The target is the Peroxiredoxin C-terminal domain-containing protein from Fusarium.

Target sequence: MISQEDLDNIAEKGIAFIIRSVFVIDPSKKIRLTMMYPASAGRNSAEVLRAIDSLQTGDKKGVVTPINWQVGDDVIVPPSVSTEDAEKKFGNVREVKPYWRFTKA

Starting binder: GGVGIIIIVNDDYPLLIVFAQSNPGASPEEVKEELRKEAEELAKLLRKRKKKRVRVVLRIKKDDDSQ

Folding the sequences together gives this model.
């Protein structure tokens, strides 16, 4: 639940900036993502939602999303997960390098 | 100038999305209108995703040289 104090804190933090900013804040009140744009650059709402989809995919499935990731694309196996464990969890794992492994989300 | 904040609250998409900006050369009314347009665009995208419980909270503050 978002309290009045939460709204006030968010507003105060945003007001301190002299630029265009986006904050993504989760239910535990943690800032998960910030974007900072110069005044000359318009924000992109579709990109904000794409970035949120990436965060939620990582949270739910224990994966990392690669550059230019869109919903439905392959994902990256985190370095902390062995290939053996990844195959048990996700199925086939496509290895480009030992440190660069892909699977379906 | 003016300082403006949009706070987008979406209970169905359990994250807050906060758009903030400071436009030193803009009046508070100009900042409000720009943020309103940005909020409308985001709301359109959320409605396409079937997110119906979207609340938009706008905060506008005059800068320090306000009389």

All structures and binding changes described here are computed predictions, not experimental observations.

Q: The binder's Pro14 grazes the target, its Phe19 rests on target Val22 and Arg43, and its Arg49 forms a salt bridge with target Asp53. Is P14V/F19E/R49E affinity-enhancing, affinity-reducing or neutral?

A: It is predicted to reduce affinity, so the starting binder remains the current lead. No reliable bound arrangement emerges. Plausibly, Glu19 gives up aromatic packing while Glu49 repels the target's aspartate.

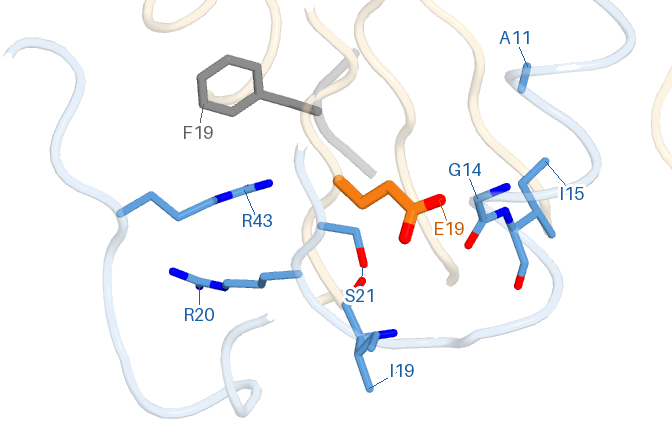
F19E near target Arg20, Ser21 and Arg43, with the old side chain gray, the new one orange and target residues blue. These views use one predicted model apiece and draw its polar contacts as dashes; some don't hold up in repeat predictions, and the text doesn't count them.

Q: Binder Leu16, Val18 and Ala20 pair through their backbones with target Ile25, Phe23 and Ser21, while binder Val3 brushes target Ile15. Suppose V3I/L16V/V18W/A20Y were introduced. What would happen to binding?

A: It would probably weaken. The complex becomes uncertain, perhaps because two large rings crowd the paired strands.

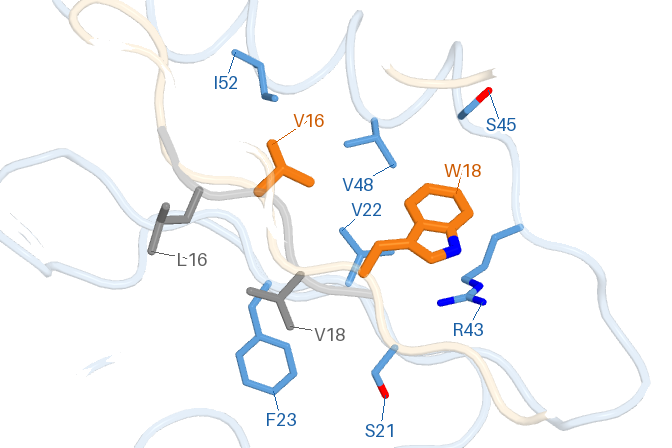
V18W and L16V, with target residues including Ser21, Val22 and Phe23.

Q: Next to Ala20, binder Gln21 hydrogen-bonds to target Arg20 and Arg43. Binder Glu34 forms a salt bridge with that same Arg20. Does A20Y/Q21V/E34D bind better or worse than the current lead?

A: Worse; predicted binding drops, with no dependable placement on the target. Valine cannot make glutamine's side-chain hydrogen bonds, which may contribute.

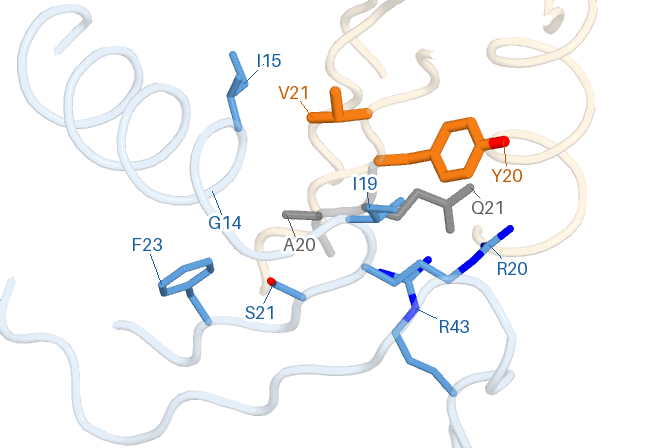
A20Y and Q21V near target Gly14, Arg20 and Arg43.

Q: On the binder's helix, Glu38 forms a salt bridge with target Arg43. Is E38Y harmful or helpful to the complex?

A: Harmful, by the prediction. The new contacts are unclear, but this lone substitution suggests that the arginine prefers a negatively charged partner to a neutral ring.

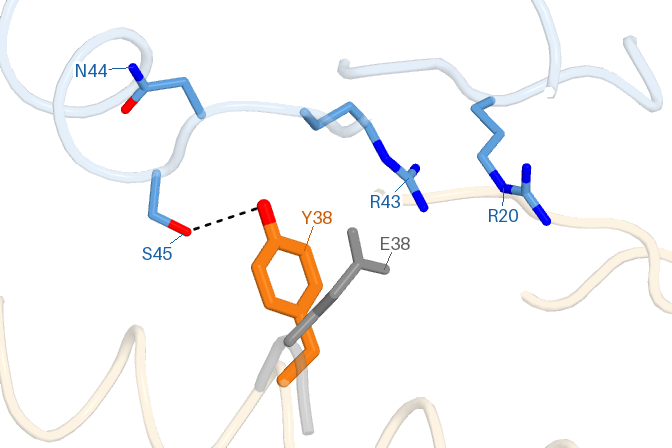
E38Y beside target Arg20, Arg43, Asn44 and Ser45.

Q: Binder Val18 lies against target Phe23, binder Phe19 and Glu38 both meet target Arg43, and binder Arg59 skims target Gln4. Any binding penalty from V18A/F19R/E38D/R59S?

A: Yes, a large predicted penalty, and no trustworthy complex. Likely costs include lost packing, a new positive charge near the target's arginine, and an acid with less reach.

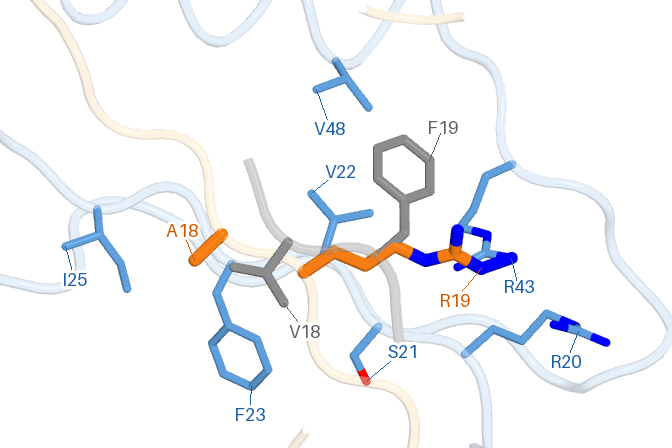
F19R and V18A among target Val22, Phe23 and Arg43.

Q: In a binder loop, Tyr13 contacts target Ile52 and Gln56 and hydrogen-bonds to target Asp53. The binder's Val3 and Asn23 make only glancing contact. Were it to carry V3A/Y13F/N23D, how would it fare?

A: Likely better, and this becomes the current lead. Phe13 loses the bond to Asp53 but adds contacts with target Asp26, Pro27, Arg32 and Leu55, while binder Leu15 gains a backbone bond to target Ile25. Dropping the hydroxyl may let the ring settle between the target's loop and helix, though the trial does not isolate that change.

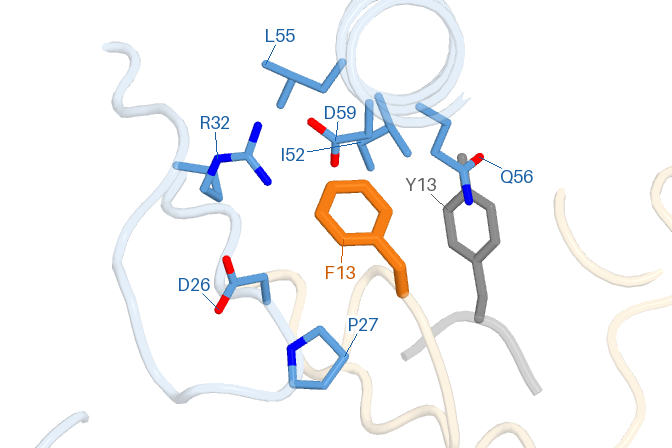
Y13F near target Pro27, Ile52 and Leu55, with the old binder laid onto the new pose.

Q: Besides that backbone bond, binder Leu15 now touches target Ile2 and Pro27. How would you categorise L15W: affinity-enhancing, affinity-reducing or neutral?

A: Affinity-enhancing in the model, so it joins the current lead. Trp15 spans target Val24, Asp26, Pro27, Arg32, Ile52, Leu55 and Gln56, partly taking over from binder Phe13. Its broad ring probably fills the space between the target's strand, loop and helix better than leucine does.

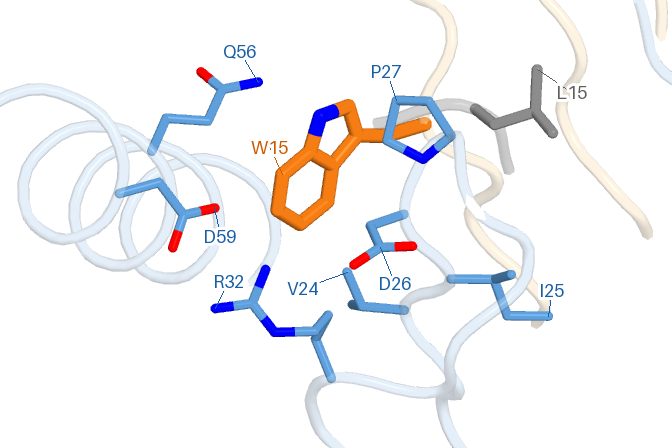
L15W among target Val24, Asp26, Pro27, Arg32 and Gln56.

Q: Binder Phe13 still meets target Ile52, binder Leu45 covers target Ser45, Ala46 and Leu49, and binder Lys61 leans on target Ile15. What would happen if F13I/L45T/K61R were introduced?

A: Binding is expected to weaken sharply. Ile13 hardly reaches the target, Thr45 keeps only target Leu49, and Arg61 retains its partner. Thinner packing along the target's helix is the likely cause.

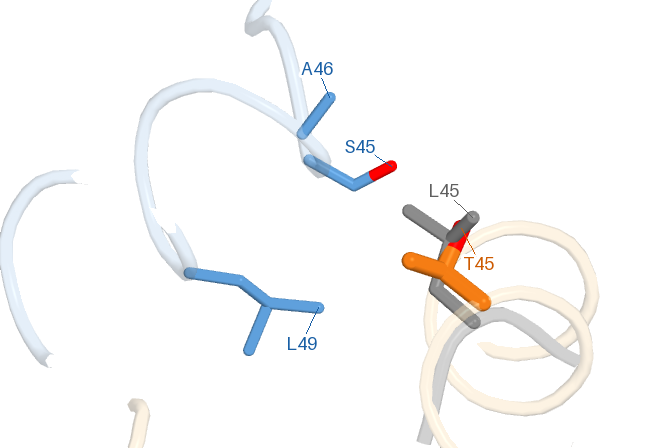
L45T facing target Ser45, Ala46 and Leu49.

Q: Flanking Leu45 on the binder's helix, Glu41 grazes target Ser45, and binder Arg49 pairs with target Asp53. If I ordered E41S/L45N/R49K, should I expect better or worse binding than the current lead?

A: Worse, as computed. Binder Ser41 and Asn45 both hydrogen-bond to target Ser45, and binder Lys49 keeps the salt bridge. The new polar bonds apparently do not repay the loss of leucine's hydrophobic packing.

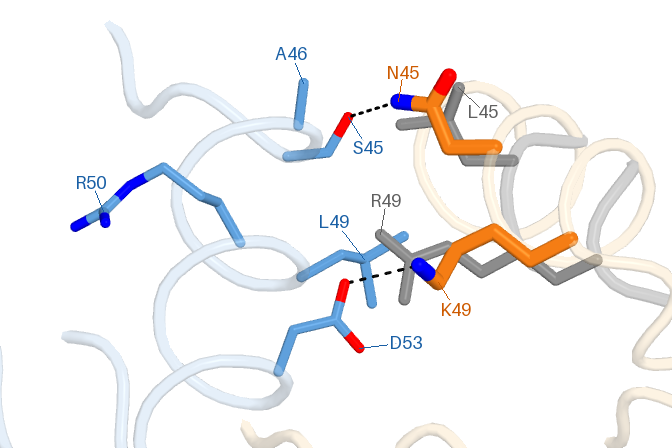
L45N and R49K opposite target Ser45, Leu49 and Asp53.

Q: Binder Gly1 and Lys50 have no lasting contacts, binder Phe13 touches target Ile52, and the binder's strand-paired Ala20 sits against target Gly14. Is G1S/F13N/A20K/K50Y harmful or helpful?

A: It is predicted to help, and all four substitutions enter the current lead. Tyr50 lies across target Leu49, Ile52 and Gln56 and hydrogen-bonds to target Asp53. Binder Lys20 keeps its backbone bonds and reaches target Phe23, while binder Asn13 meets target Pro27. The added aromatic surface is an appealing explanation, but the credit cannot be divided here.

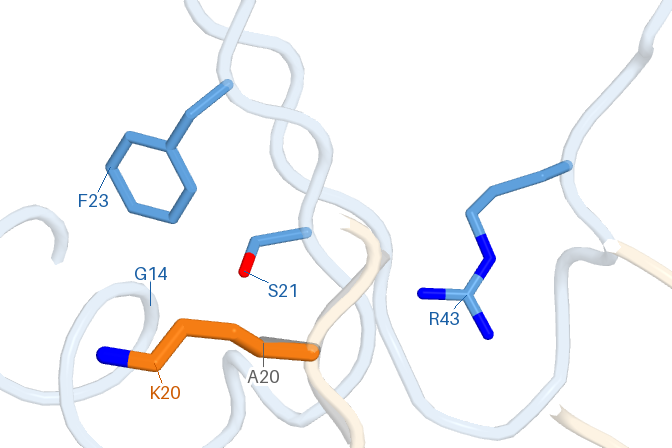
A20K with target Gly14, Ser21, Phe23 and Arg43.

Q: Binder Trp15 now nestles against target Val24, Asp26, Pro27, Leu55 and Gln56. Any binding penalty from W15V?

A: Yes, a heavy one is predicted, and the binder can no longer be placed with confidence. Valine is presumably too small to span this site, consistent with tryptophan's advantage over leucine.

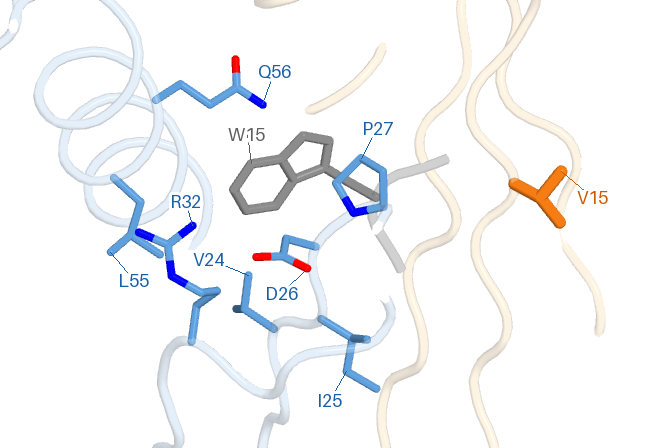
W15V near target Val24, Pro27 and Leu55, with the variant laid onto the earlier design's pose.

Q: Binder Phe19 contacts target Val22 and Arg43, binder Glu34 pairs with target Arg20, and binder Leu42 and Tyr50 press on the target's helix. How would F19Y/E34P/L42M/Y50G fare against the current lead?

A: Likely far worse. Tyr19 adds a hydrogen bond to target Ser45 and the new methionine reaches target Leu49, but binder Pro34 and Gly50 lose touch. Removing the ring at position 50 may be costly, and proline and glycine could both destabilise the binder's helix.

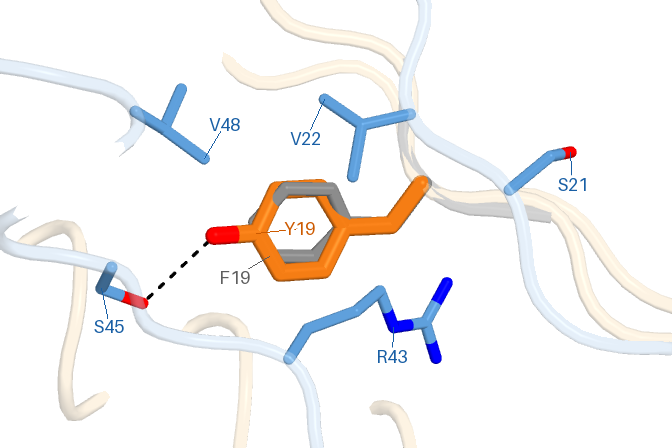
F19Y beside target Val22, Arg43 and Ser45.

Q: Binder Glu34's one steady contact is its salt bridge to target Arg20. Is E34S affinity-enhancing, affinity-reducing or neutral?

A: About neutral in the prediction, so the current lead keeps glutamate. Ser34 makes no lasting contact. The bridge seems to add little, perhaps because water serves both charges nearly as well.

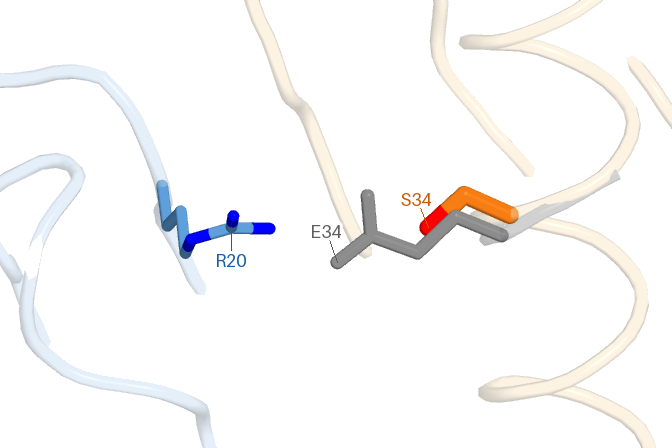
E34S and target Arg20.

Q: Binder Leu16 and Val18 pack against their strand partners, target Ile25 and Phe23. Binder Glu34 holds its salt bridge, and binder Leu46 just reaches target Leu49 and Ile52. Suppose L16I/V18T/E34Q/L46G were introduced. What then?

A: Binding would probably weaken a great deal. The backbone pairing survives, but Thr18 stops packing against target Phe23, and binder Tyr50 slips off target Ile52 and Gln56. A more polar strand and a helix loosened by glycine may both contribute.

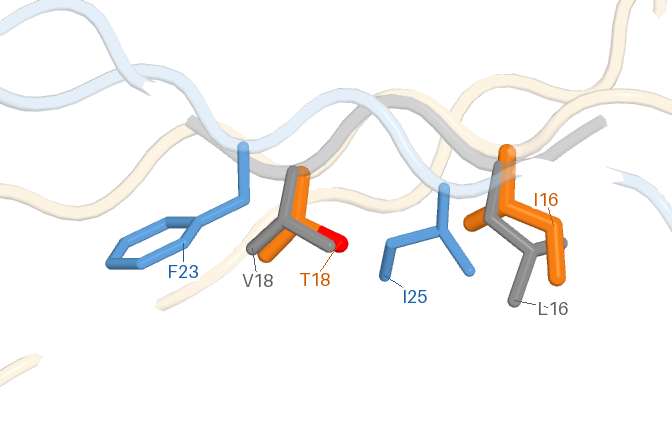
V18T and L16I against target Phe23 and Ile25.

Q: Binder Leu16 and Ser22 lie against target Ile25 and Ile19, and binder Gln21 bonds to target Arg20 and Arg43. Does L16T/Q21N/S22A bind better or worse than the current lead?

A: Worse; modelled binding drops. Thr16 and Ala22 keep their backbone bonds but lose packing, and the shorter Asn21 holds only target Arg43. Binder Tyr50 again loses some contacts. Strand pairing seems to need support from the side chains.

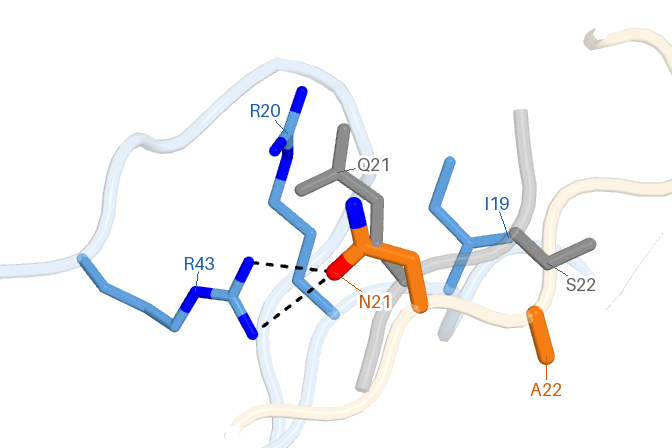
Q21N and S22A near target Ile19, Arg20 and Arg43.

Q: Binder Tyr50 covers target Leu49, Ile52 and Gln56 and hydrogen-bonds to target Asp53. Is Y50F harmful or helpful?

A: Neither; it is computed to be roughly neutral, and tyrosine stays. Phe50 keeps the packing without the hydrogen bond, suggesting that the hydroxyl is dispensable.

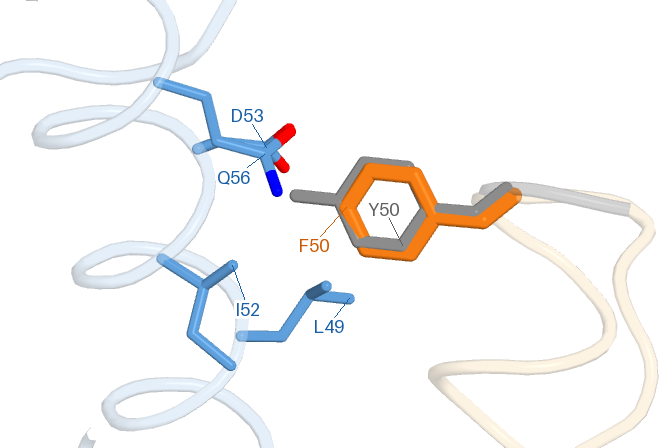
Y50F with target Leu49, Ile52, Asp53 and Gln56.

The best design overall carries G1S/V3A/Y13N/L15W/A20K/N23D/K50Y and is predicted to bind far better than the starting binder.

Final binder: SGAGIIIIVNDDNPWLIVFKQSDPGASPEEVKEELRKEAEELAKLLRKRYKKRVRVVLRIKKDDDSQ

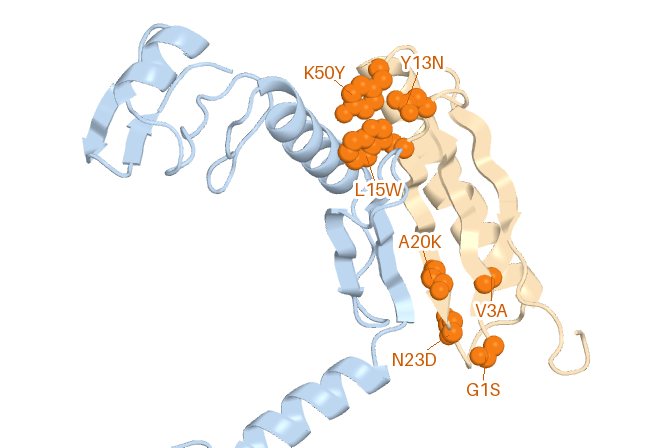
The final complex, with the target pale blue, the binder pale orange and side chains that differ from the start as orange spheres.

The predictions favor a binder strand whose positions 16, 18, 20 and 22 pair with target Ile25, Phe23, Ser21 and Ile19. The clearest side-chain preferences are tryptophan at binder position 15, between the target's loop and helix, and glutamate at 38, facing target Arg43. Evidence from combined substitutions also favors hydrophobic binder residues at 16, 18 and 45, aromatic rings at 19 and 50, and glutamine at 21.

The binder's salt bridge from position 34 and hydroxyl at 50 appear optional. The predictions argue against shrinking Trp15 and, more tentatively, against a charge at 19, trading hydrophobic packing for polar bonds, or putting glycine or proline in the binder's helix.